User: How does this minibinder sit on its target, a bacterial XRE family transcriptional regulator?

Target: MLHKALRHLRRYHRMTQEELASRLEISNNYLSEIESGKKAHAITVDLLNRYASVFGVPVSSLMLFSEELESDKRSEKIRVAMASNVLKVLDWVAADDERRA

Starting design: SNPQANRLAKRIYKSVKGMLDVIEKILKEEPNLPLVIKIYFLWYLDFMKIILKTIIERYKDLINQESVNLLESLISIIDSLIKETKASM

Predicted starting complex, target first:
């Protein structure tokens, strides 16, 4: 879920993978692997903080998309519903921007 | 104003308002709501507020006043829910 949120946030900010990788000080290939989910498990706290800084959001807000699960099914269902709502809004704006470009 | 942009603003309004109504209902109906759920509410509310402010600025010249008012009303509701959630903690 986090890899999708990071991809949508990049698109929302009108950035290419190349531009974001430069600002994060990582390789283009590594960023591509993160956004595809191949490296989602390997995202460090330092890298997540750099993402938060670039996107202008609190790192705590990115925790909404965490892959770590609560044992309580209700709490997890609520978190996922709210996270999905955010992703939908980001995707709609990004798609509209791409149509106008 | 741009018709596609106004339709997008209304679509965003309906989607976000629906989630805010769910949060409000849960807060009002459950005096013993687990702390973890309140924390998730705050994460969502903080993040959505930032997103909505950016959307309003980005689309200000493309959407009519009705659409601006709808999106700004969401921010007002969000601020109220943040206060209510924190007061319950």
């Amino acid at each position: 879920m986090l890899h999708k949120a990071l991809r949508h946030l990049r698109r929302y900010h009108r950035m290419t993978q190349e531009e974001l990788a430069s600002r994060l000080e990582i390789s283009n290939n590594y960023l591509s692997e993160i956004e595809s989910g191949k490296k989602a498990h390997a995202i460090t706290v330092d890298l997540l903080n750099r993402y938060a800084s670039v996107f202008g959001v609190p790192v705590s807000s990115l925790m909404l998309f965490s892959e770590e699960l609560e044992s309580d099914k209700r709490s997890e269902k609520i978190r996922v519903a709210m996270a999905s709502n955010v992703l939908k809004v980001l995707d709609w704006v990004a798609a509209d921007d791409e149509r106008r470009a | 104003s741009n018709p596609q942009a106004n339709r997008l603003a209304k679509r965003i309004y309906k989607s976000v308002k629906g989630m805010l109504d769910v949060i409000e209902k849960i807060l009002k109906e459950e005096p013993n709501l687990p702390l973890v759920i309140k924390i998730y509410f705050l994460w969502y509310l903080d993040f959505m507020k930032i997103i909505l402010k950016t959307i309003i600025e980005r689309y200000k010249d493309l959407i009519n006043q009705e659409s601006v008012n709808l999106l700004e009303s969401l921010i007002s509701i969000i601020d109220s829910l943040i206060k209510e959630t924190k007061a319950s903690m």

Model: The binder's first helix lies along the target's helical stretch from Met82 to Asp96. Its second helix sets Trp43, Tyr44 and Phe47 against a largely hydrophobic surface that includes target Leu64, Phe65 and Val86, then runs past target Tyr12. All structures and outcomes here are computed predictions, untested by experiment. Each design changes binder residues in the reference, the best design so far, and is compared with it.

User: What does Met19→Leu/Ile23→Met/Asp46→Asn do?

Model: Predicted binding is essentially unchanged. In the first helix, Leu19 keeps methionine's contacts with target Met82 and Asn85 but loses Ala81, while Met23 only grazes target Met82, where isoleucine packs. Position 46 has no stable partner either way. The starting design remains the reference.

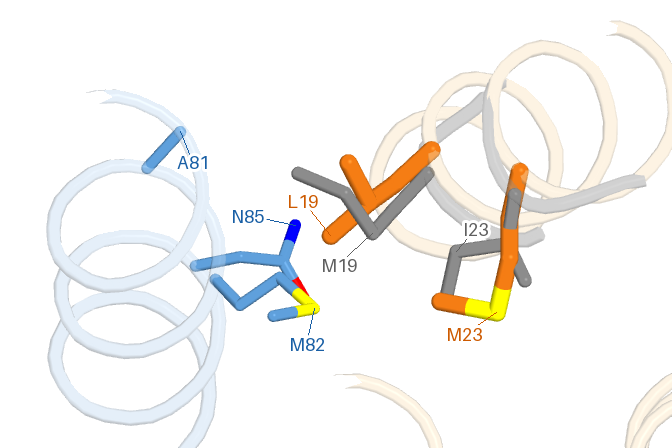
Met19→Leu/Ile23→Met beside target Ala81, Met82 and Asn85, with old side chains gray, new ones orange and target residues blue. These views use one predicted model apiece and draw its polar contacts as dashes; the discussion ignores those that don't recur across predictions.

User: And Gln4→Asp/Val36→Tyr/Tyr44→Trp?

Model: Predicted affinity stays about level. In the second helix, Trp44 covers target Leu64, Met82 and Val86 and hydrogen-bonds to Asn85 as tyrosine does, adding a bond to the Met82 backbone. Either polar aromatic seems to fit. Tyr36 keeps valine's contact with target Glu70, and position 4 remains peripheral.

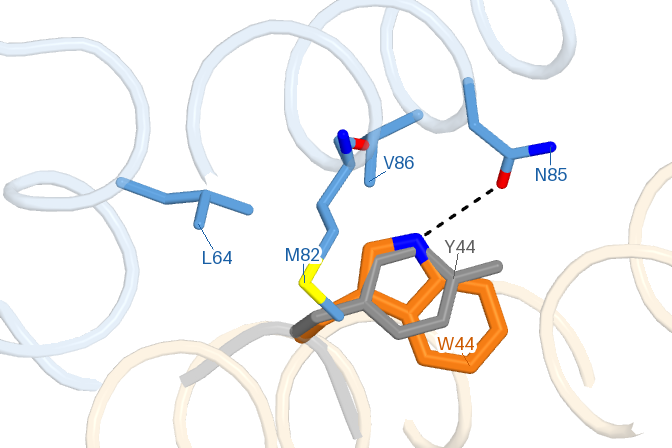
Tyr44→Trp among target Leu64, Met82, Asn85 and Val86.

User: What about Leu8→Gln/Glu30→Gln/Met48→Gly?

Model: The modelled interface is about as good as before. Gln8 stays against target Trp92 and bonds to its backbone, but leaves Asp96. In the binder's loop, Gln30 replaces a salt bridge to target Arg74 with a hydrogen bond. Gly48 gives up methionine's contact with target Val86, which appears dispensable in this combination.

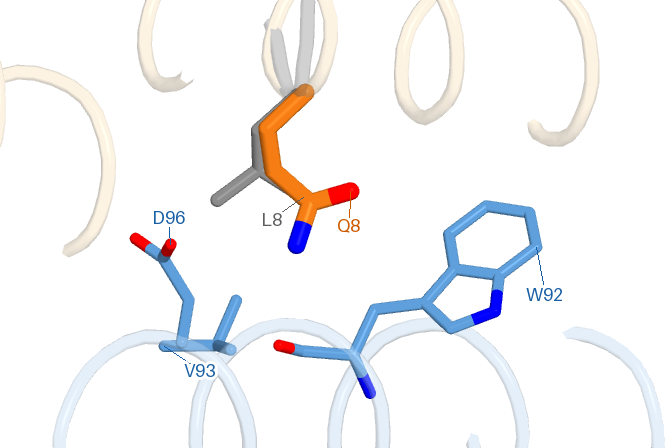
Leu8→Gln near target Trp92, Val93 and Asp96.

User: How does Arg11→Tyr/Trp43→Phe/Thr54→Tyr fare?

Model: It is predicted to bind much like the reference. Each new ring inherits the old partners: Tyr11 meets target Trp92, Phe43 meets target Ser60, Met63 and Leu64, and Tyr54 meets target Tyr12. A smaller aromatic apparently suffices at 43.

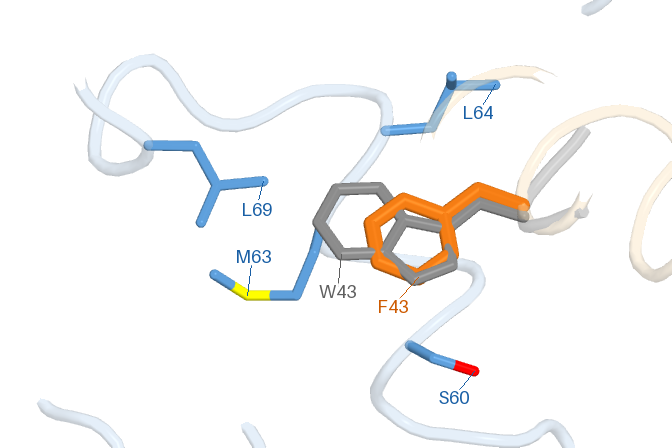
Trp43→Phe with target Ser60, Met63, Leu64 and Leu69.

User: What happens with Tyr44→Arg/Ile50→Arg?

Model: Predicted affinity falls sharply. The binder cannot be placed reliably, so its new contacts are unknown. In the reference, Tyr44 lies on target Leu64, Met82 and Val86, and Ile50 on target Pro58. Burying charge against these nonpolar groups is probably costly, though neither change is tested alone.

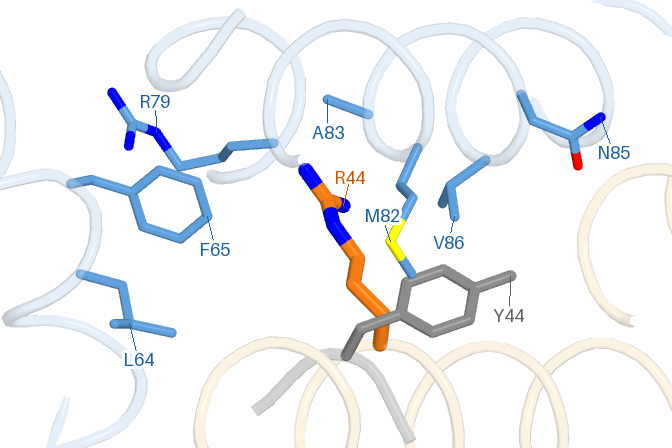
Tyr44→Arg with target residues including Leu64, Met82, Asn85 and Val86.

User: And Ser15→Asp/Phe47→Val?

Model: Predicted binding hardly moves. Asp15, in the first helix, retains a hydrogen bond to target Asn85 and adds a salt bridge to Lys88. Val47 still touches target Ser61 and Val86 but no longer reaches Leu9, Val57 or Phe65. A gain may be offsetting a loss, or both may matter little.

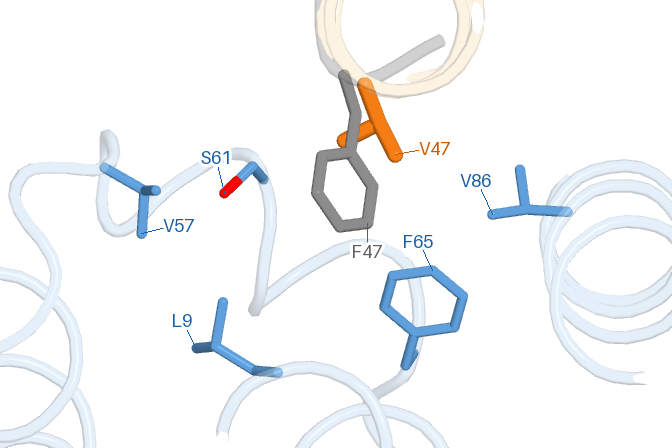
Phe47→Val amid target Leu9, Val57, Ser61, Phe65 and Val86.

User: What comes of Asp46→His/Thr54→Ala/Tyr59→Lys?

Model: Expected affinity is about the same. Late in the second helix, Lys59 exchanges tyrosine's hydrogen bonds to target Asp96 and Asp97 for salt bridges, but also approaches the target's positive Arg100, which may cancel any benefit. Ala54 still touches target Tyr12, and position 46 still lacks a lasting contact.

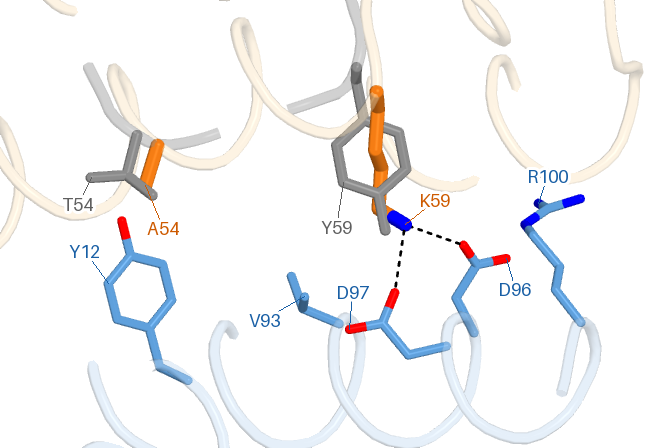
Thr54→Ala/Tyr59→Lys near target Tyr12, Asp96, Asp97 and Arg100.

User: How about Ile37→Val/Asp46→Gln/Phe47→Met?

Model: This leaves predicted binding roughly unchanged. The flexible Met47 occupies much of phenylalanine's site, trading target Leu9 for Leu62, so a ring seems unnecessary there. Val37 preserves the contacts with target Ser75 and Ile78, and Gln46 merely brushes target Ser61.

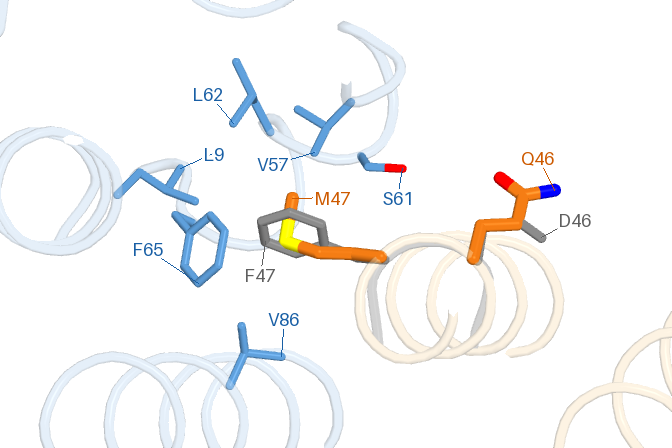
Asp46→Gln/Phe47→Met beside target Val57, Ser61, Leu62, Phe65 and Val86.

User: What does Arg11→Phe/Val16→Tyr/Val36→Lys do?

Model: The design is predicted to bind more weakly. Phe11 stays on target Trp92, Tyr16 presses on target Asn85 and Val89, which valine hardly reaches, and Lys36 leaves target Glu70 for Ser75 and a salt bridge with Glu68. Meanwhile, binder Ile12, Ser15 and Ile23 all lose contacts. The added bulk may displace the first helix.

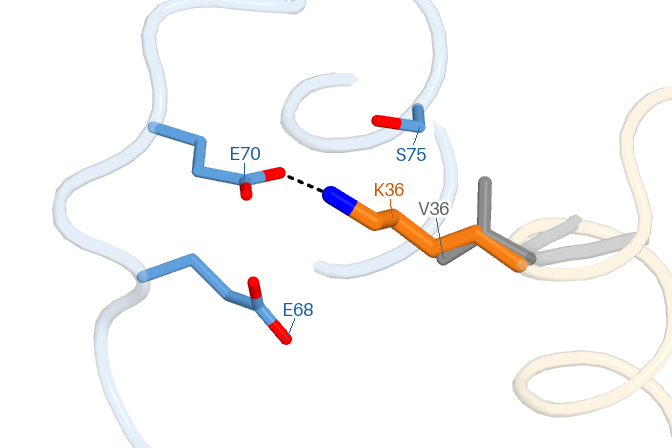
Val36→Lys with target Glu68, Glu70 and Ser75.

User: And Gln4→Arg/Phe47→Leu?

Model: Predicted binding is improved, and this design becomes the reference. Leu47 loses phenylalanine's contact with target Leu9 but holds Val57, Ser61, Phe65 and Val86. Early in the first helix, Arg4 rests against target Arg99 despite their like charges. Binder Ser15 gains a hydrogen bond to target Lys88, while binder Asn2 loses its bond to target Arg100. Leucine may fit the hydrophobic site more comfortably, but the contacts do not clearly explain the gain.

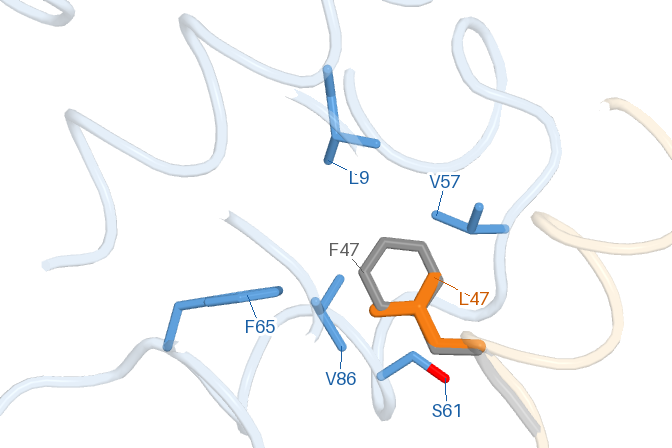
Phe47→Leu among target Leu9, Val57, Ser61, Phe65 and Val86.

User: What about Leu8→Asp/Phe41→Tyr?

Model: The modelled interface deteriorates badly. Asp8 loses leucine's packing against target Trp92 and Asp96 and puts a negative charge beside that aspartate, so repulsion is a plausible cause. In the second helix, Tyr41 still meets target Met82, but binder Ile23 no longer does, so the added hydroxyl could also contribute.

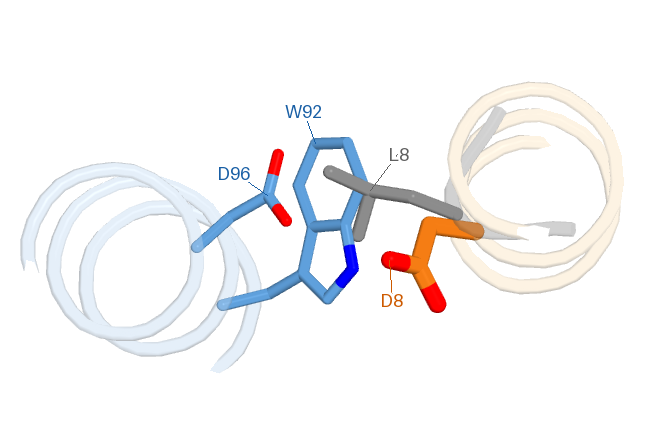
Leu8→Asp beside target Trp92 and Asp96.

User: How does Arg4→Gln/Met19→Gln/Ile55→Thr fare?

Model: Predicted affinity rises, making this the new reference, with Leu47 retained. In the second helix, Thr55 trades isoleucine's contact with target Val93 for hydrogen bonding to Tyr12. Gln19 keeps target Met82 and Asn85 but loses Ala81, and restoring Gln4 removes a positive charge from beside target Arg99. Supplying the tyrosine with a polar partner and easing repulsion could both help, though the effects cannot be separated.

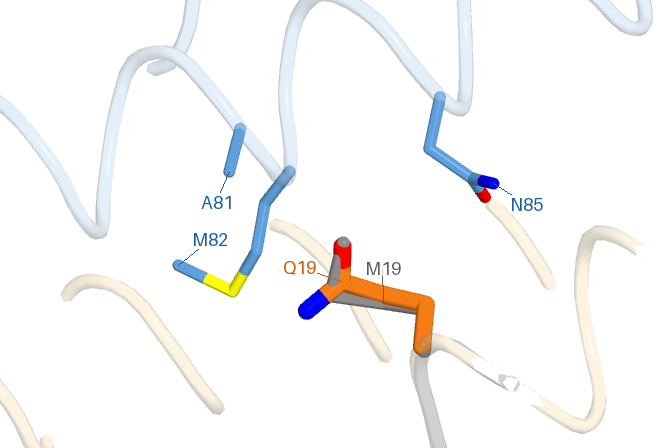
Met19→Gln near target Ala81, Met82 and Asn85.

User: What happens with Arg11→Phe/Trp43→Asn/Ile51→Tyr?

Model: Predicted binding is greatly reduced, and no dependable arrangement of the complex emerges. In the reference, Arg11 lies on target Trp92, Trp43 spreads over the target patch around Met63 and Leu64, and Ile51 sits against target Tyr12 and Leu90. Small, polar asparagine probably covers that patch poorly, and tyrosine may be too large at 51, but any of these changes could contribute.

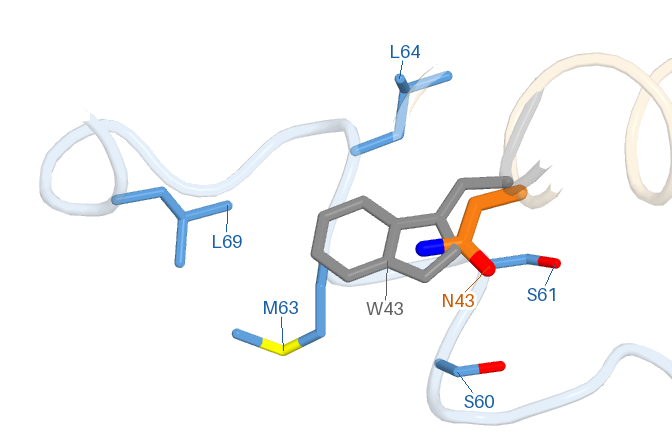
Trp43→Asn, with the variant overlaid on the earlier design's pose, near target Ser60, Ser61, Met63, Leu64 and Leu69.

User: And Leu8→Thr/Phe41→Ser/Ile51→Leu?

Model: Computed affinity holds about steady. Thr8 preserves the packing against target Trp92 and Asp96 and hydrogen-bonds to the latter. Leu51 takes over isoleucine's contacts with target Tyr12 and Leu90. Ser41 scarcely reaches target Met82, suggesting that phenylalanine's contact there is not essential.

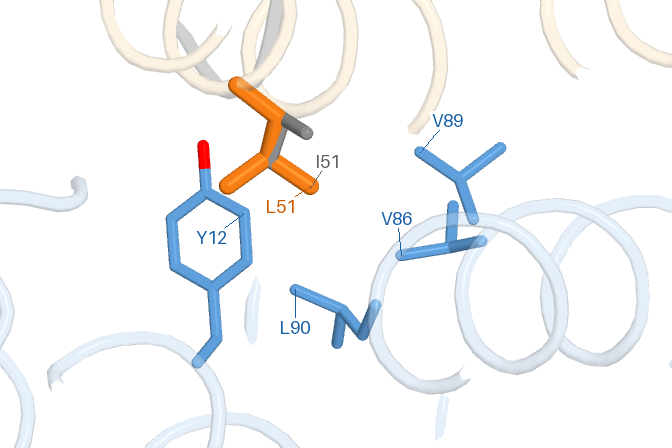
Ile51→Leu with target Tyr12, Val86, Val89 and Leu90.

User: What comes of Phe41→Tyr/Leu47→Val/Tyr59→Arg?

Model: The combination is predicted to impair binding severely. Val47 keeps only target Val86 of leucine's partners. Arg59 forms salt bridges to target Asp96 and Asp97 but sits near Arg100. Tyr41 stays on target Met82, and binder Ile23 again loses that contact. Earlier designs tolerate Val47 and a positive residue at 59, whereas both containing Tyr41 fare badly, which casts suspicion on it without isolating it.

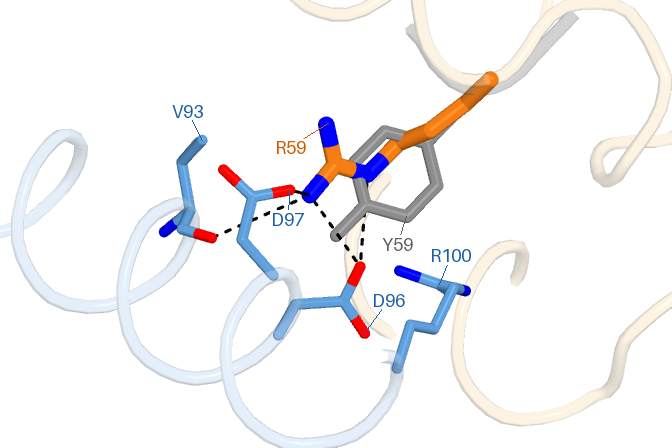
Tyr59→Arg, with the old binder overlaid on the new pose, beside target Val93, Asp96, Asp97 and Arg100.

User: How about Asn2→Asp/Arg58→Met?

Model: There is little difference in predicted binding. Near the binder's amino terminus, Asp2 forms a salt bridge to target Arg99, where asparagine has no stable partner. Met58 still lies against target Tyr12, giving up arginine's bond to that backbone and its salt bridge to Asp97, but also its closeness to the target's positive Arg14. These effects may balance.

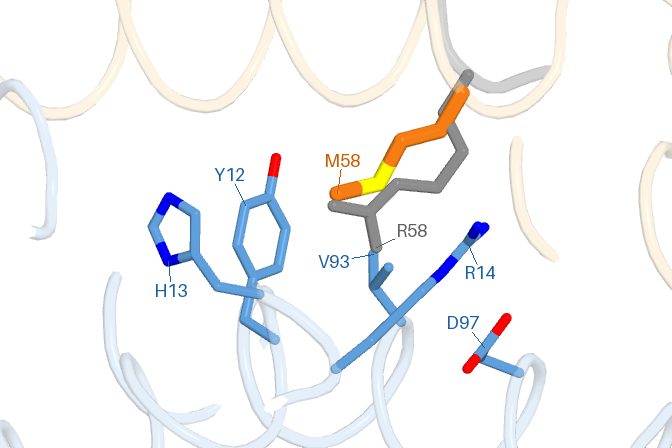
Arg58→Met near target Tyr12, Arg14 and Asp97.

User: What does Arg11→Met/Leu62→Gln do?

Model: The modelled interface neither improves nor deteriorates appreciably. Met11 rests on target Trp92 as arginine does, suggesting that this contact needs no charge. In the loop after the second helix, Gln62 turns a glancing contact with target Arg100 into a hydrogen bond, without evident benefit.

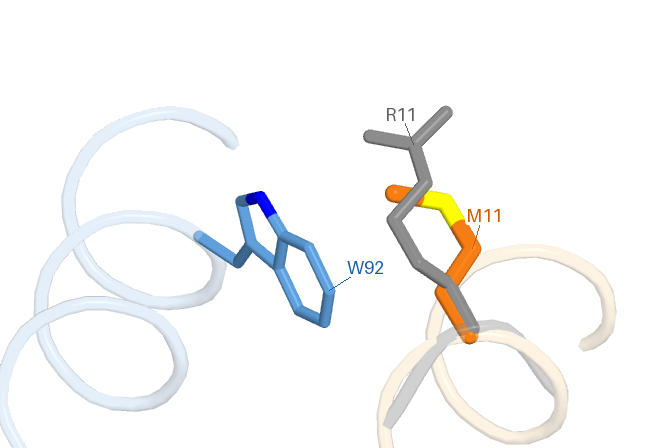
Arg11→Met beside target Trp92.

User: And Ser15→Ala/Gln19→Ile/Ile51→Leu?

Model: Predicted affinity is similar, so the reference stands. Ala15 loses serine's side-chain bond to target Asn85 but keeps the backbone bond and the contact with Trp92. Ile19 stays on target Asn85, though it and binder Ile23 lose target Met82. Leu51 again matches isoleucine's contacts.

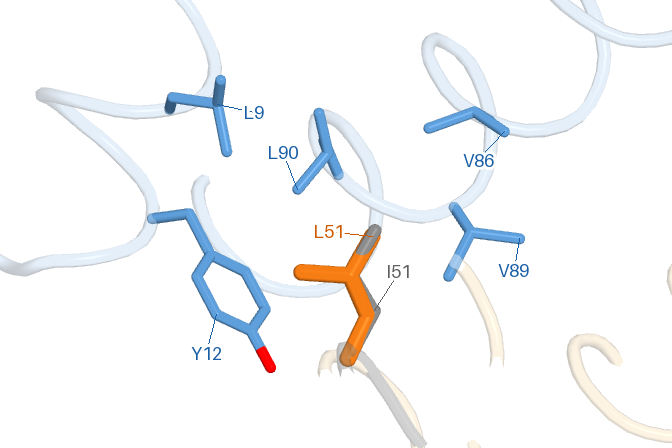
Ile51→Leu amid target Leu9, Tyr12, Val86, Val89 and Leu90.

User: Which design is best overall?

Model: The one carrying Met19→Gln/Phe47→Leu/Ile55→Thr, with position 4 back at glutamine. It is predicted to bind far more tightly than the starting design, and its interface is modelled with confidence.

Final design: SNPQANRLAKRIYKSVKGQLDVIEKILKEEPNLPLVIKIYFLWYLDLMKIILKTTIERYKDLINQESVNLLESLISIIDSLIKETKASM

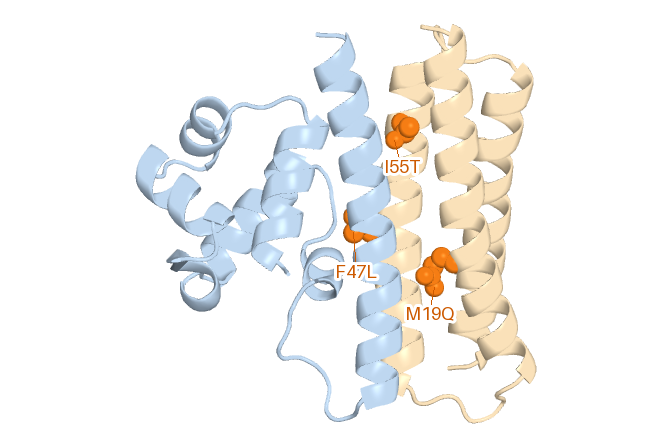
The final complex, with the target pale blue, the binder pale orange and side chains that differ from the start as orange spheres.

User: What does this target want from a binder?

Model: The predictions favor a hydrophobic face on the second helix, covering target Leu64, Phe65, Val86 and Leu90. That means an aromatic at binder position 43, tyrosine or tryptophan at 44 to pack while bonding to target Asn85, and isoleucine or leucine at 51. Position 47 accepts several nonpolar side chains, with leucine in the best design. That design also offers Thr55 to target Tyr12 and Gln19 to target Met82 and Asn85, though each arrives alongside other changes. On the first helix, positions 8, 11 and 15 cover target Trp92, with an uncharged residue preferred at 8.

The predictions disfavor designs with arginine at 44 and 50, aspartate at 8, tyrosine at 41, or Phe11 combined with either Tyr16 or Asn43 and Tyr51. Extra salt bridges around the edge bring no clear predicted gain in these combinations, so preserving the central packing appears to come first.